Nanobody mutations against a Pseudoalteromonas DUF3775 domain-containing protein

Target sequence: MNKQQALAEFVTFGPHKAQALNILLSDNSAVSLAISKAMLSVVLAKYLSGEIDEDELENWAGFVELRDEVDCTLIEDYLYALNNPELMGGINLDSIGNMLKLIKG

Starting nanobody, numbered sequentially along the chain: EVQLVESGGGLVQAGGSLRLSCAASGSISDDIVEGWYRQAPGKQRVVVASIGSKGRQRYSNSVKGRFTISRDNAKNTVYLQMNSLKPEDTAVYYCWLLDLDDKDYWGQGTQVTVSS

Co-folded model of the target and the binder:
């Protein structure tokens, strides 16, 4: 996989994330990824399924917000809520279920 | 394509119990989230409970301790056991399935009415 594919794989907790991380650490070339609502929906679904927990989702939100190679403009309001979870009463089924509903429209 | 069919709704007295079933058919992927939403008269559809393909259960605060979600993998069926029902639980209950490829599916809905 190329570096942009590796970034997308890593950011969405894909099945090849370990390989993706090795590529990202070994390749210094410039890359950019815009995170879509669909990609955010996949990450939220992985929280609901239990693949990632509340701490991993919070860490993810902080990580993608701070990375220059990741453009979060399309999801900035949702990311703000995830980085300030007290504004939604915490990260739980109620808050994430509502966020998914808003994303899907 | 996935099709979801709910059953088990009805009229029940407050304090009573009901068990909802959601049978899934079609091309179901290995990694999914299933669950229930409900829509009370004049209100928006809200999440009730979810279960991941590996069994992780999650509940809305409004139903914790009263409702239990479970899955029978052999039948591709998800259940919602509803105990200690209250008039506030009156709603149309919708089965929901989210594929981790961002595709979701909904059942037709089943009416649950809890009389005081």

All structures and effects on binding described here are computed, and none has been tested by experiment.

1. What does Arg58→Tyr + Leu98→Asp + Asp102→Pro do to the starting nanobody, the first parent? Predicted binding is greatly reduced, and the variant cannot be reliably docked. In the parent, CDR2 Arg58 hydrogen-bonds to target Tyr47 and Leu48, while in CDR3 Leu98 rests on target Ala45 and Asp102 forms a salt bridge with target Lys104. Any of these changes could be responsible.

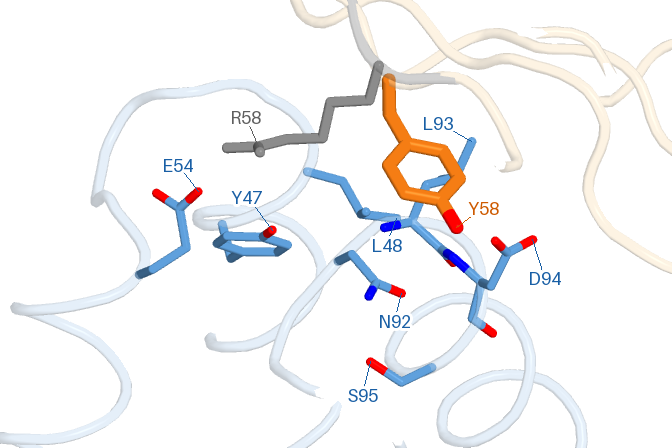
Arg58→Tyr overlaid on the parent's pose near target Tyr47, Leu48 and Leu93, with the old side chain gray, the new one orange and target residues blue. Each close-up shows one of several predicted models, with close polar atoms joined by dashes; the description keeps to bonds found in a majority of the models.

2. How does Val33→Thr + Arg56→Ala fare? It is predicted to be strongly deleterious. Thr33 in CDR1 still meets target Leu48 and adds a hydrogen bond to the Ser49 backbone, but Ala56 in CDR2 only grazes target Ser49 and Gly50, which arginine covered. New polar contacts apparently do not make up for the lost packing.

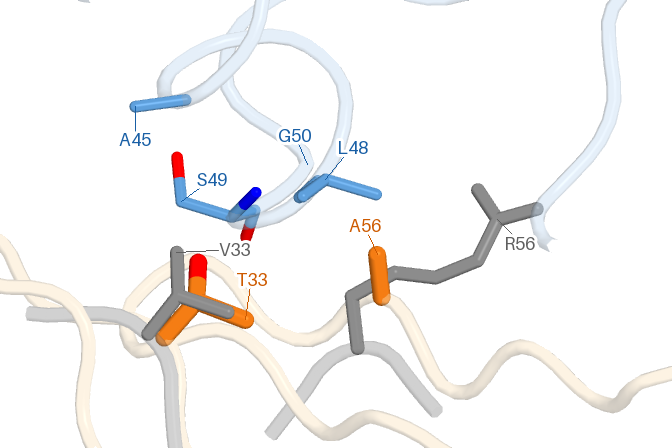
Val33→Thr + Arg56→Ala beside target Leu48, Ser49 and Gly50.

3. What follows from Ser50→Asn + Asp104→Thr? Predicted binding is sharply reduced, with no dependable pose. The parent's Ser50 in CDR2 just brushes target Leu48 and Leu93, and its Asp104 in CDR3 lies against target Lys104. Asparagine may crowd the first site, while threonine removes a complementary charge from the second.

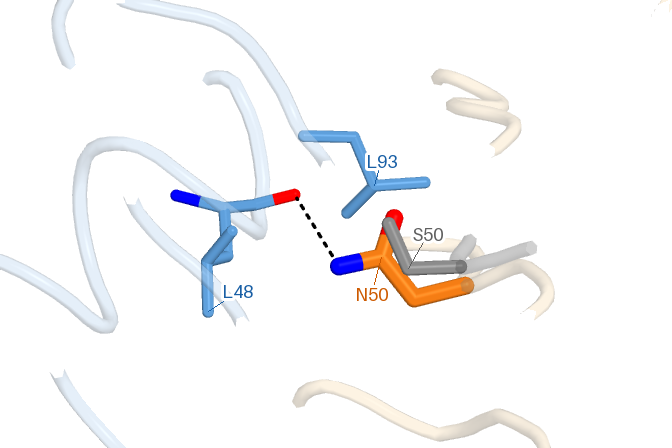
Ser50→Asn beside target Leu48 and Leu93.

4. What is the effect of Leu100→Trp + Asp102→Gln in CDR3? The pair is predicted to be highly deleterious, and the binding mode becomes uncertain. The binder's Leu100 lay against target Ala45 and Lys46, where an indole ring may fit poorly. Glutamine also cannot form the salt bridge to target Lys104, though its share of the loss is unknown.

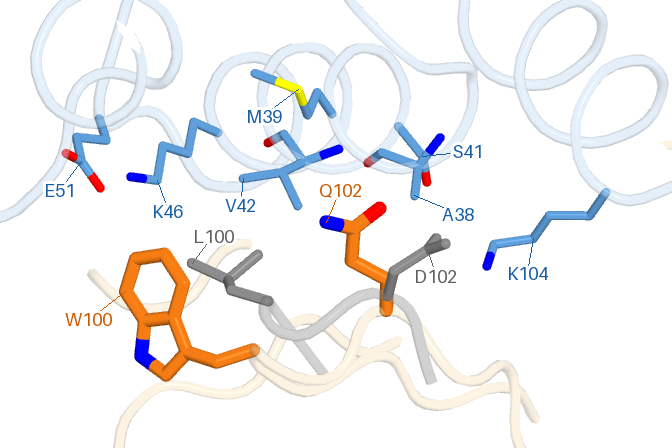
Leu100→Trp + Asp102→Gln overlaid on the parent's pose near target Ser41, Lys46 and Lys104.

5. How does CDR2 respond to Arg56→Gly + Arg58→Lys + Tyr59→Ser? Predicted binding is much reduced. Lys58 still lies on target Tyr47, Leu48 and Leu93 but makes none of arginine's hydrogen bonds, suggesting that the guanidinium group offers more than charge. Gly56 gives up most contact with target Ser49 and Gly50, and Ser59, like tyrosine, only skims target Leu93.

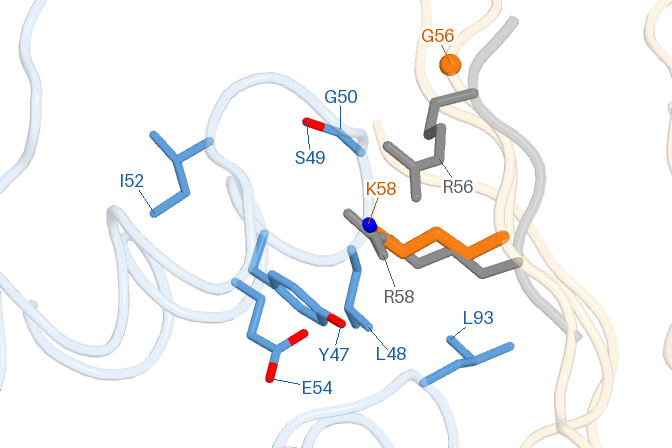
Arg56→Gly + Arg58→Lys near target Tyr47, Leu48, Ser49 and Leu93.

6. What happens with Ile32→Val + Val33→Thr + Arg58→Ile? The set is predicted to be severely deleterious, and no trustworthy complex emerges. An isoleucine side chain cannot donate the hydrogen bonds that Arg58 gave target Tyr47 and Leu48. That is a plausible cause, but the CDR1 mutations beside target Ser49 may also contribute.

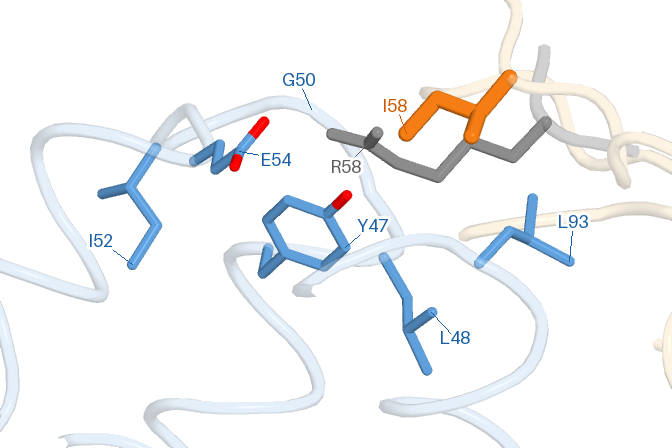
Arg58→Ile near target Tyr47, Leu48 and Leu93.

7. Where does Ile32→Asp + Arg56→Asn lead? Predicted binding is greatly reduced, and the nanobody's placement is unresolved. Ile32 made only glancing contact with target Ser49, whereas Arg56 lay across Ser49 and Gly50. Asparagine may be too short to cover that patch, and a charge at position 32 could disturb CDR1.

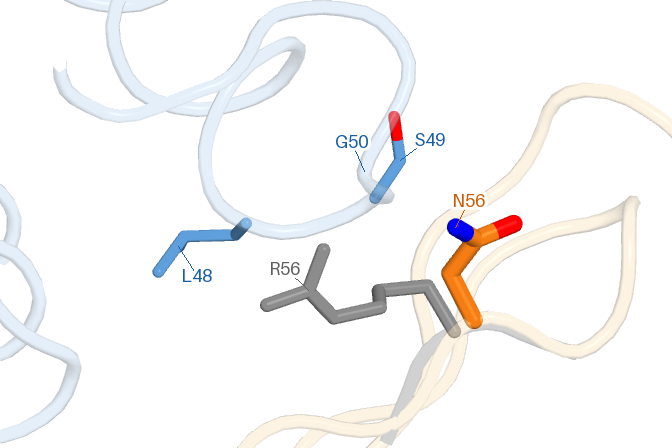
Arg56→Asn beside target Ser49 and Gly50.

8. What does Arg56→Trp + Asp104→Ser do? It is predicted to be strongly deleterious. Trp56 covers target Ser49 and Gly50 as arginine did, so contact there is apparently not sufficient. Ser104 largely lets go of target Lys104, which may reflect its shorter reach and missing charge. The binder's Ser50 also takes over from Arg58 in hydrogen-bonding to the target's Leu48 backbone.

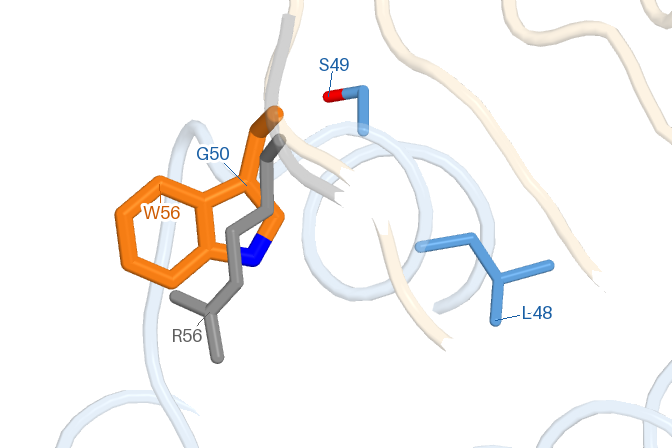
Arg56→Trp beside target Ser49 and Gly50.

9. How does Gly52→Asn + Arg56→His + Tyr59→Met compare with the parent? Predicted binding is heavily reduced, without a credible docked structure. Gly52 in CDR2 sat at the fringe of target Ser49, and a side chain there may crowd the interface or strain the loop. Histidine also lacks Arg56's flexible reach toward target Gly50.

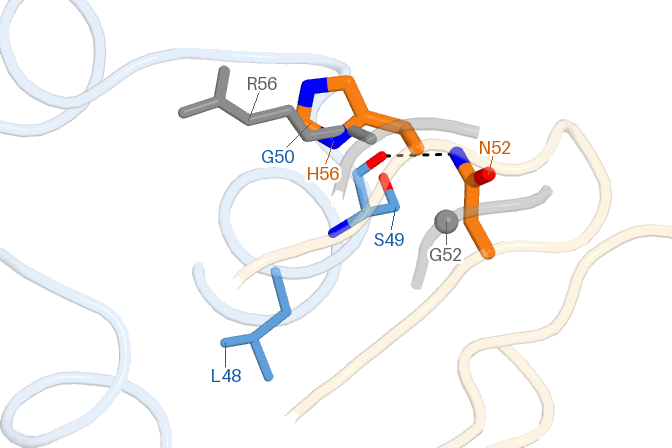
Gly52→Asn + Arg56→His beside target Leu48, Ser49 and Gly50.

10. What comes of Val33→Gln + Gly52→Ser + Asp102→Asn? The combination is predicted to be very deleterious, leaving the pose in doubt. Glutamine puts a longer, polar group where valine met target Leu48, and serine adds bulk near target Ser49. Asparagine removes the charge paired with target Lys104. The three effects cannot be separated.

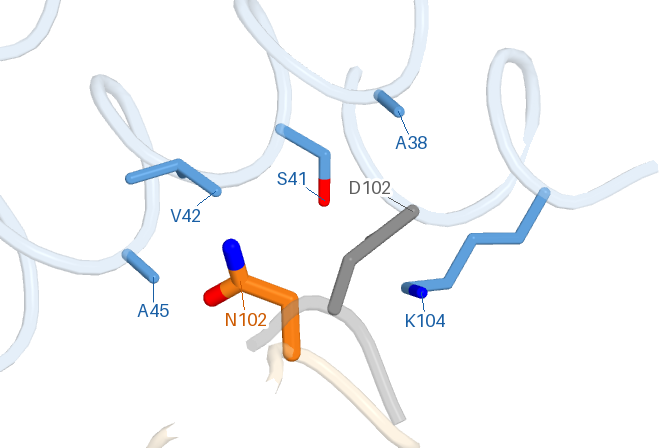
Asp102→Asn overlaid on the parent's pose near target Ala38, Ser41 and Lys104.

11. What is the effect of Arg56→Lys + Leu98→Phe + Leu100→Glu? Predicted binding is improved, and this variant becomes the parent. Leu98 reached only target Ala45, but Phe98 spreads over Ser41, Val42, Ala45, Leu100 and Lys104 on the target's helices. Lys56 keeps the contact with target Ser49 and Gly50, while Glu100 merely grazes target Val42 and the binder's Ile32 settles onto target Ala45. Hydrogen bonds to target Ser41 and Lys101 disappear. The ring's broader nonpolar packing is the likeliest source of the gain, although it is not tested alone.

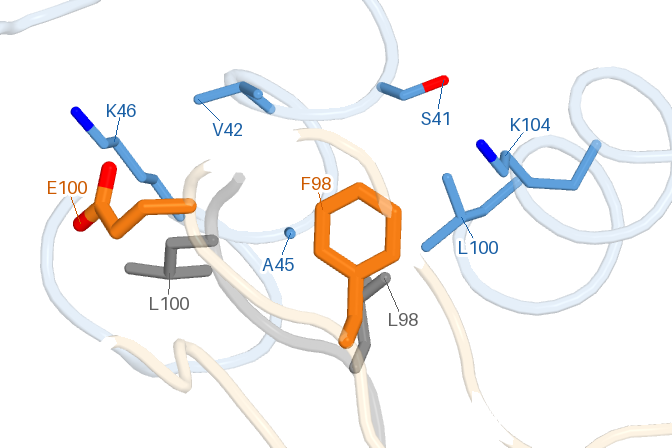
Leu98→Phe + Leu100→Glu near target Ser41, Val42, Ala45, Leu100 and Lys104.

12. How does Asp102→Ala + Asp104→Glu affect this parent? It is predicted to be beneficial, and both mutations are carried forward. Ala102 loses the salt bridge to target Lys104 but keeps its own backbone hydrogen bond to that residue and its contact with target Ala38. The salt bridge is thus dispensable here, perhaps because the longer Glu104 keeps a negative charge against the lysine. Elsewhere, the binder's Ser50 takes over the hydrogen bond to the target's Leu48 backbone, and Arg58 turns to the Ile52 backbone. Neither mutation can be credited alone.

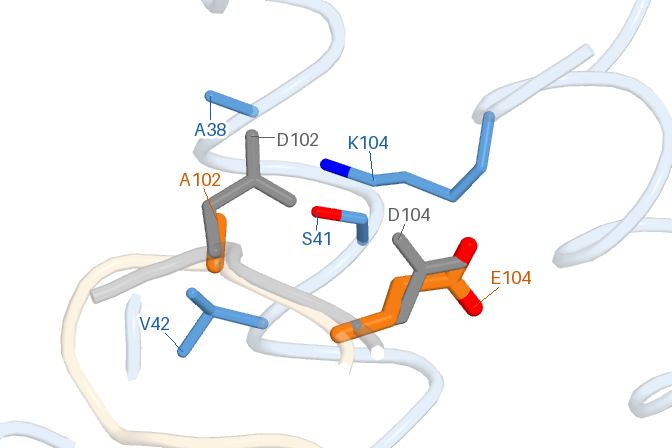
Asp102→Ala + Asp104→Glu near target Ala38 and Lys104.

13. What does Ile32→Phe + Gly52→Thr + Lys56→Tyr do? Predicted binding is drastically reduced, and no reliable pose is found. The parent's Ile32 fits against target Ala45 and Lys46, while its Gly52 and Lys56 border target Ser49. All three replacements are bulkier, so crowding along this edge is a reasonable inference.

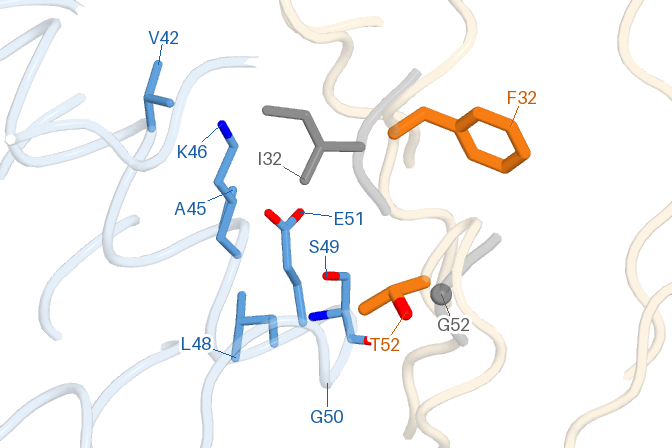
Ile32→Phe + Gly52→Thr overlaid on the parent's pose near target Ala45, Lys46 and Ser49.

14. How does Gly52→Asp + Tyr59→Trp + Phe98→Asp turn out? It is predicted to be highly deleterious, with the docking left unsettled. Aspartate replaces the ring that covered target Val42, Ala45 and Leu100, and burying a charge there would probably be costly. The two CDR2 mutations, near target Ser49 and Leu93, may add to the loss.

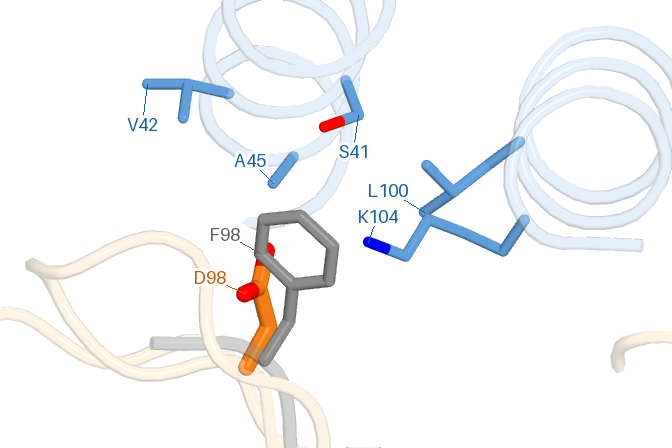
Phe98→Asp overlaid on the parent's pose near target Val42, Ala45 and Leu100.

15. What results from Ile32→Leu + Tyr59→Val + Trp96→Met? Predicted binding is greatly reduced. Leu32 retains target Ala45 and Lys46 and adds Ser49, and Val59 remains marginal to target Leu93. In CDR3, however, Met96 has no stable contact where tryptophan touched target Leu48 and Leu100. Losing that broad ring probably loosens the hydrophobic center of the interface.

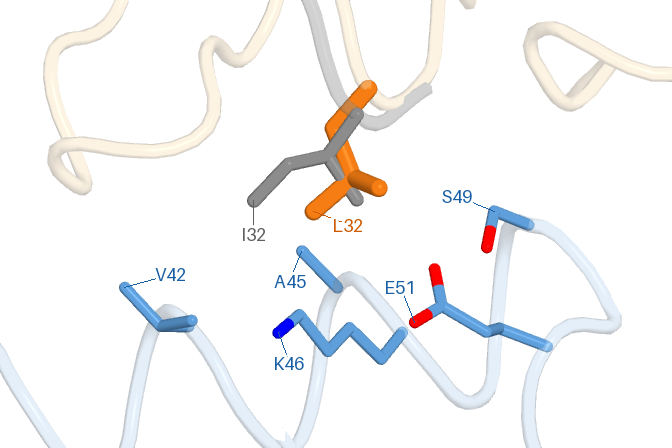
Ile32→Leu beside target Ala45, Lys46 and Ser49.

16. What about Gln57→Thr in CDR2 + Asp101→Phe in CDR3? The pair is predicted to be strongly deleterious. Neither position steadily touches the target before or after, so direct contacts do not explain this. The binder's Ser50 and Arg58 revert to their earlier hydrogen-bonding arrangement, which may point to an indirect effect on loop shape.

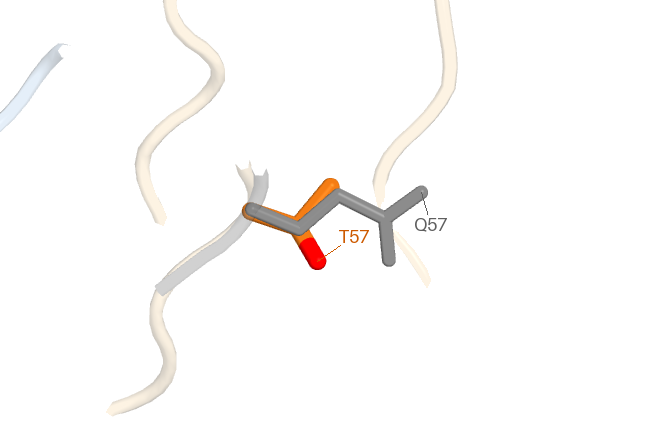
Gln57→Thr, with no target residue close enough to be drawn.

17. How does Val33→Ala + Tyr59→Trp + Phe98→Tyr fare? Predicted binding is much reduced. Tyr98 keeps target Ala45 and Leu100 and gains Leu48, but loses Ser41, Val42 and Lys104, perhaps because its hydroxyl displaces the ring. Ala33 no longer reaches target Ala45, and Trp59 only skims target Leu93. Thinner packing is the probable cause.

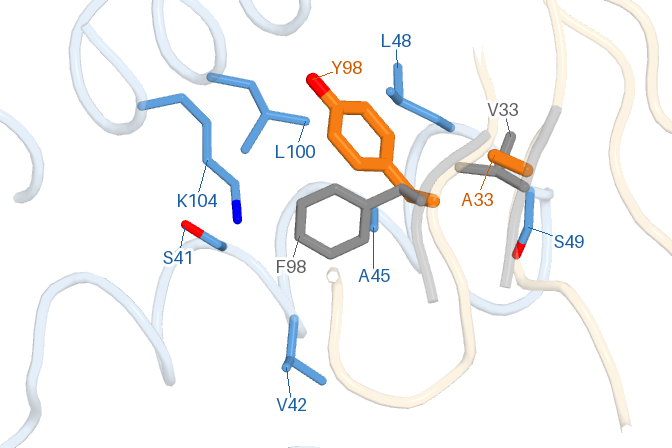
Val33→Ala + Phe98→Tyr near target Val42, Ala45, Leu48 and Leu100.

18. What does Arg58→Asn + Glu104→Pro do? It is predicted to be severely deleterious, and the complex cannot be modeled with any certainty. Asparagine is probably too short to reproduce Arg58's hydrogen bonds to target Tyr47 and Ile52. Proline removes the charge beside target Lys104 and constrains the CDR3 backbone.

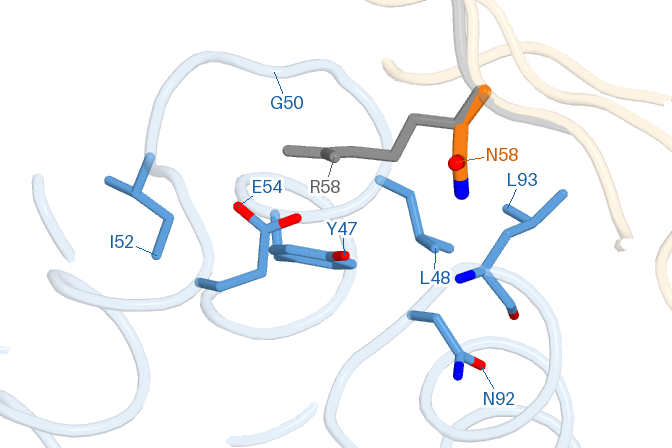
Arg58→Asn overlaid on the parent's pose near target Tyr47, Ile52 and Leu93.

The best design is the variant from trial 12, carrying Arg56→Lys + Leu98→Phe + Leu100→Glu + Asp102→Ala + Asp104→Glu. Its predicted binding is greatly improved over the start, and its interface is modeled with confidence.

Final sequence: EVQLVESGGGLVQAGGSLRLSCAASGSISDDIVEGWYRQAPGKQRVVVASIGSKGKQRYSNSVKGRFTISRDNAKNTVYLQMNSLKPEDTAVYYCWLFDEDAKEYWGQGTQVTVSS

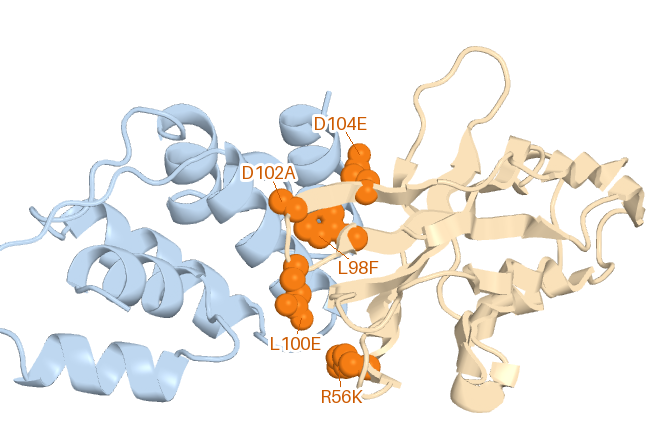
The final complex, with the target pale blue, the binder pale orange and side chains that differ from the start as orange spheres.

The predictions favor nonpolar cover for the target's helical face: binder Phe98 over Val42, Ala45 and Leu100, Trp96 against Leu48 and Leu100, and the aliphatic Ile32 and Val33 around Ala45. In CDR2 they favor Arg58 for hydrogen bonds to target Tyr47 and Ile52, a small Ser50 bonding to the target's Leu48 backbone, and a long, flexible, basic residue at 56 over target Ser49 and Gly50. Near target Lys104, a small Ala102 paired with an acidic Glu104 is preferred. The framework, never varied here, contributes Val47 against target Leu93 and Gly97, and Ser60 and Asn61 bonding to target Asp94.

The predictions disfavor replacing Arg58 or Trp96, adding a side chain at Gly52, putting a charge or hydroxyl at 98, and placing short or aromatic residues at 56. Every trial combines mutations, so these single-position preferences remain inferences.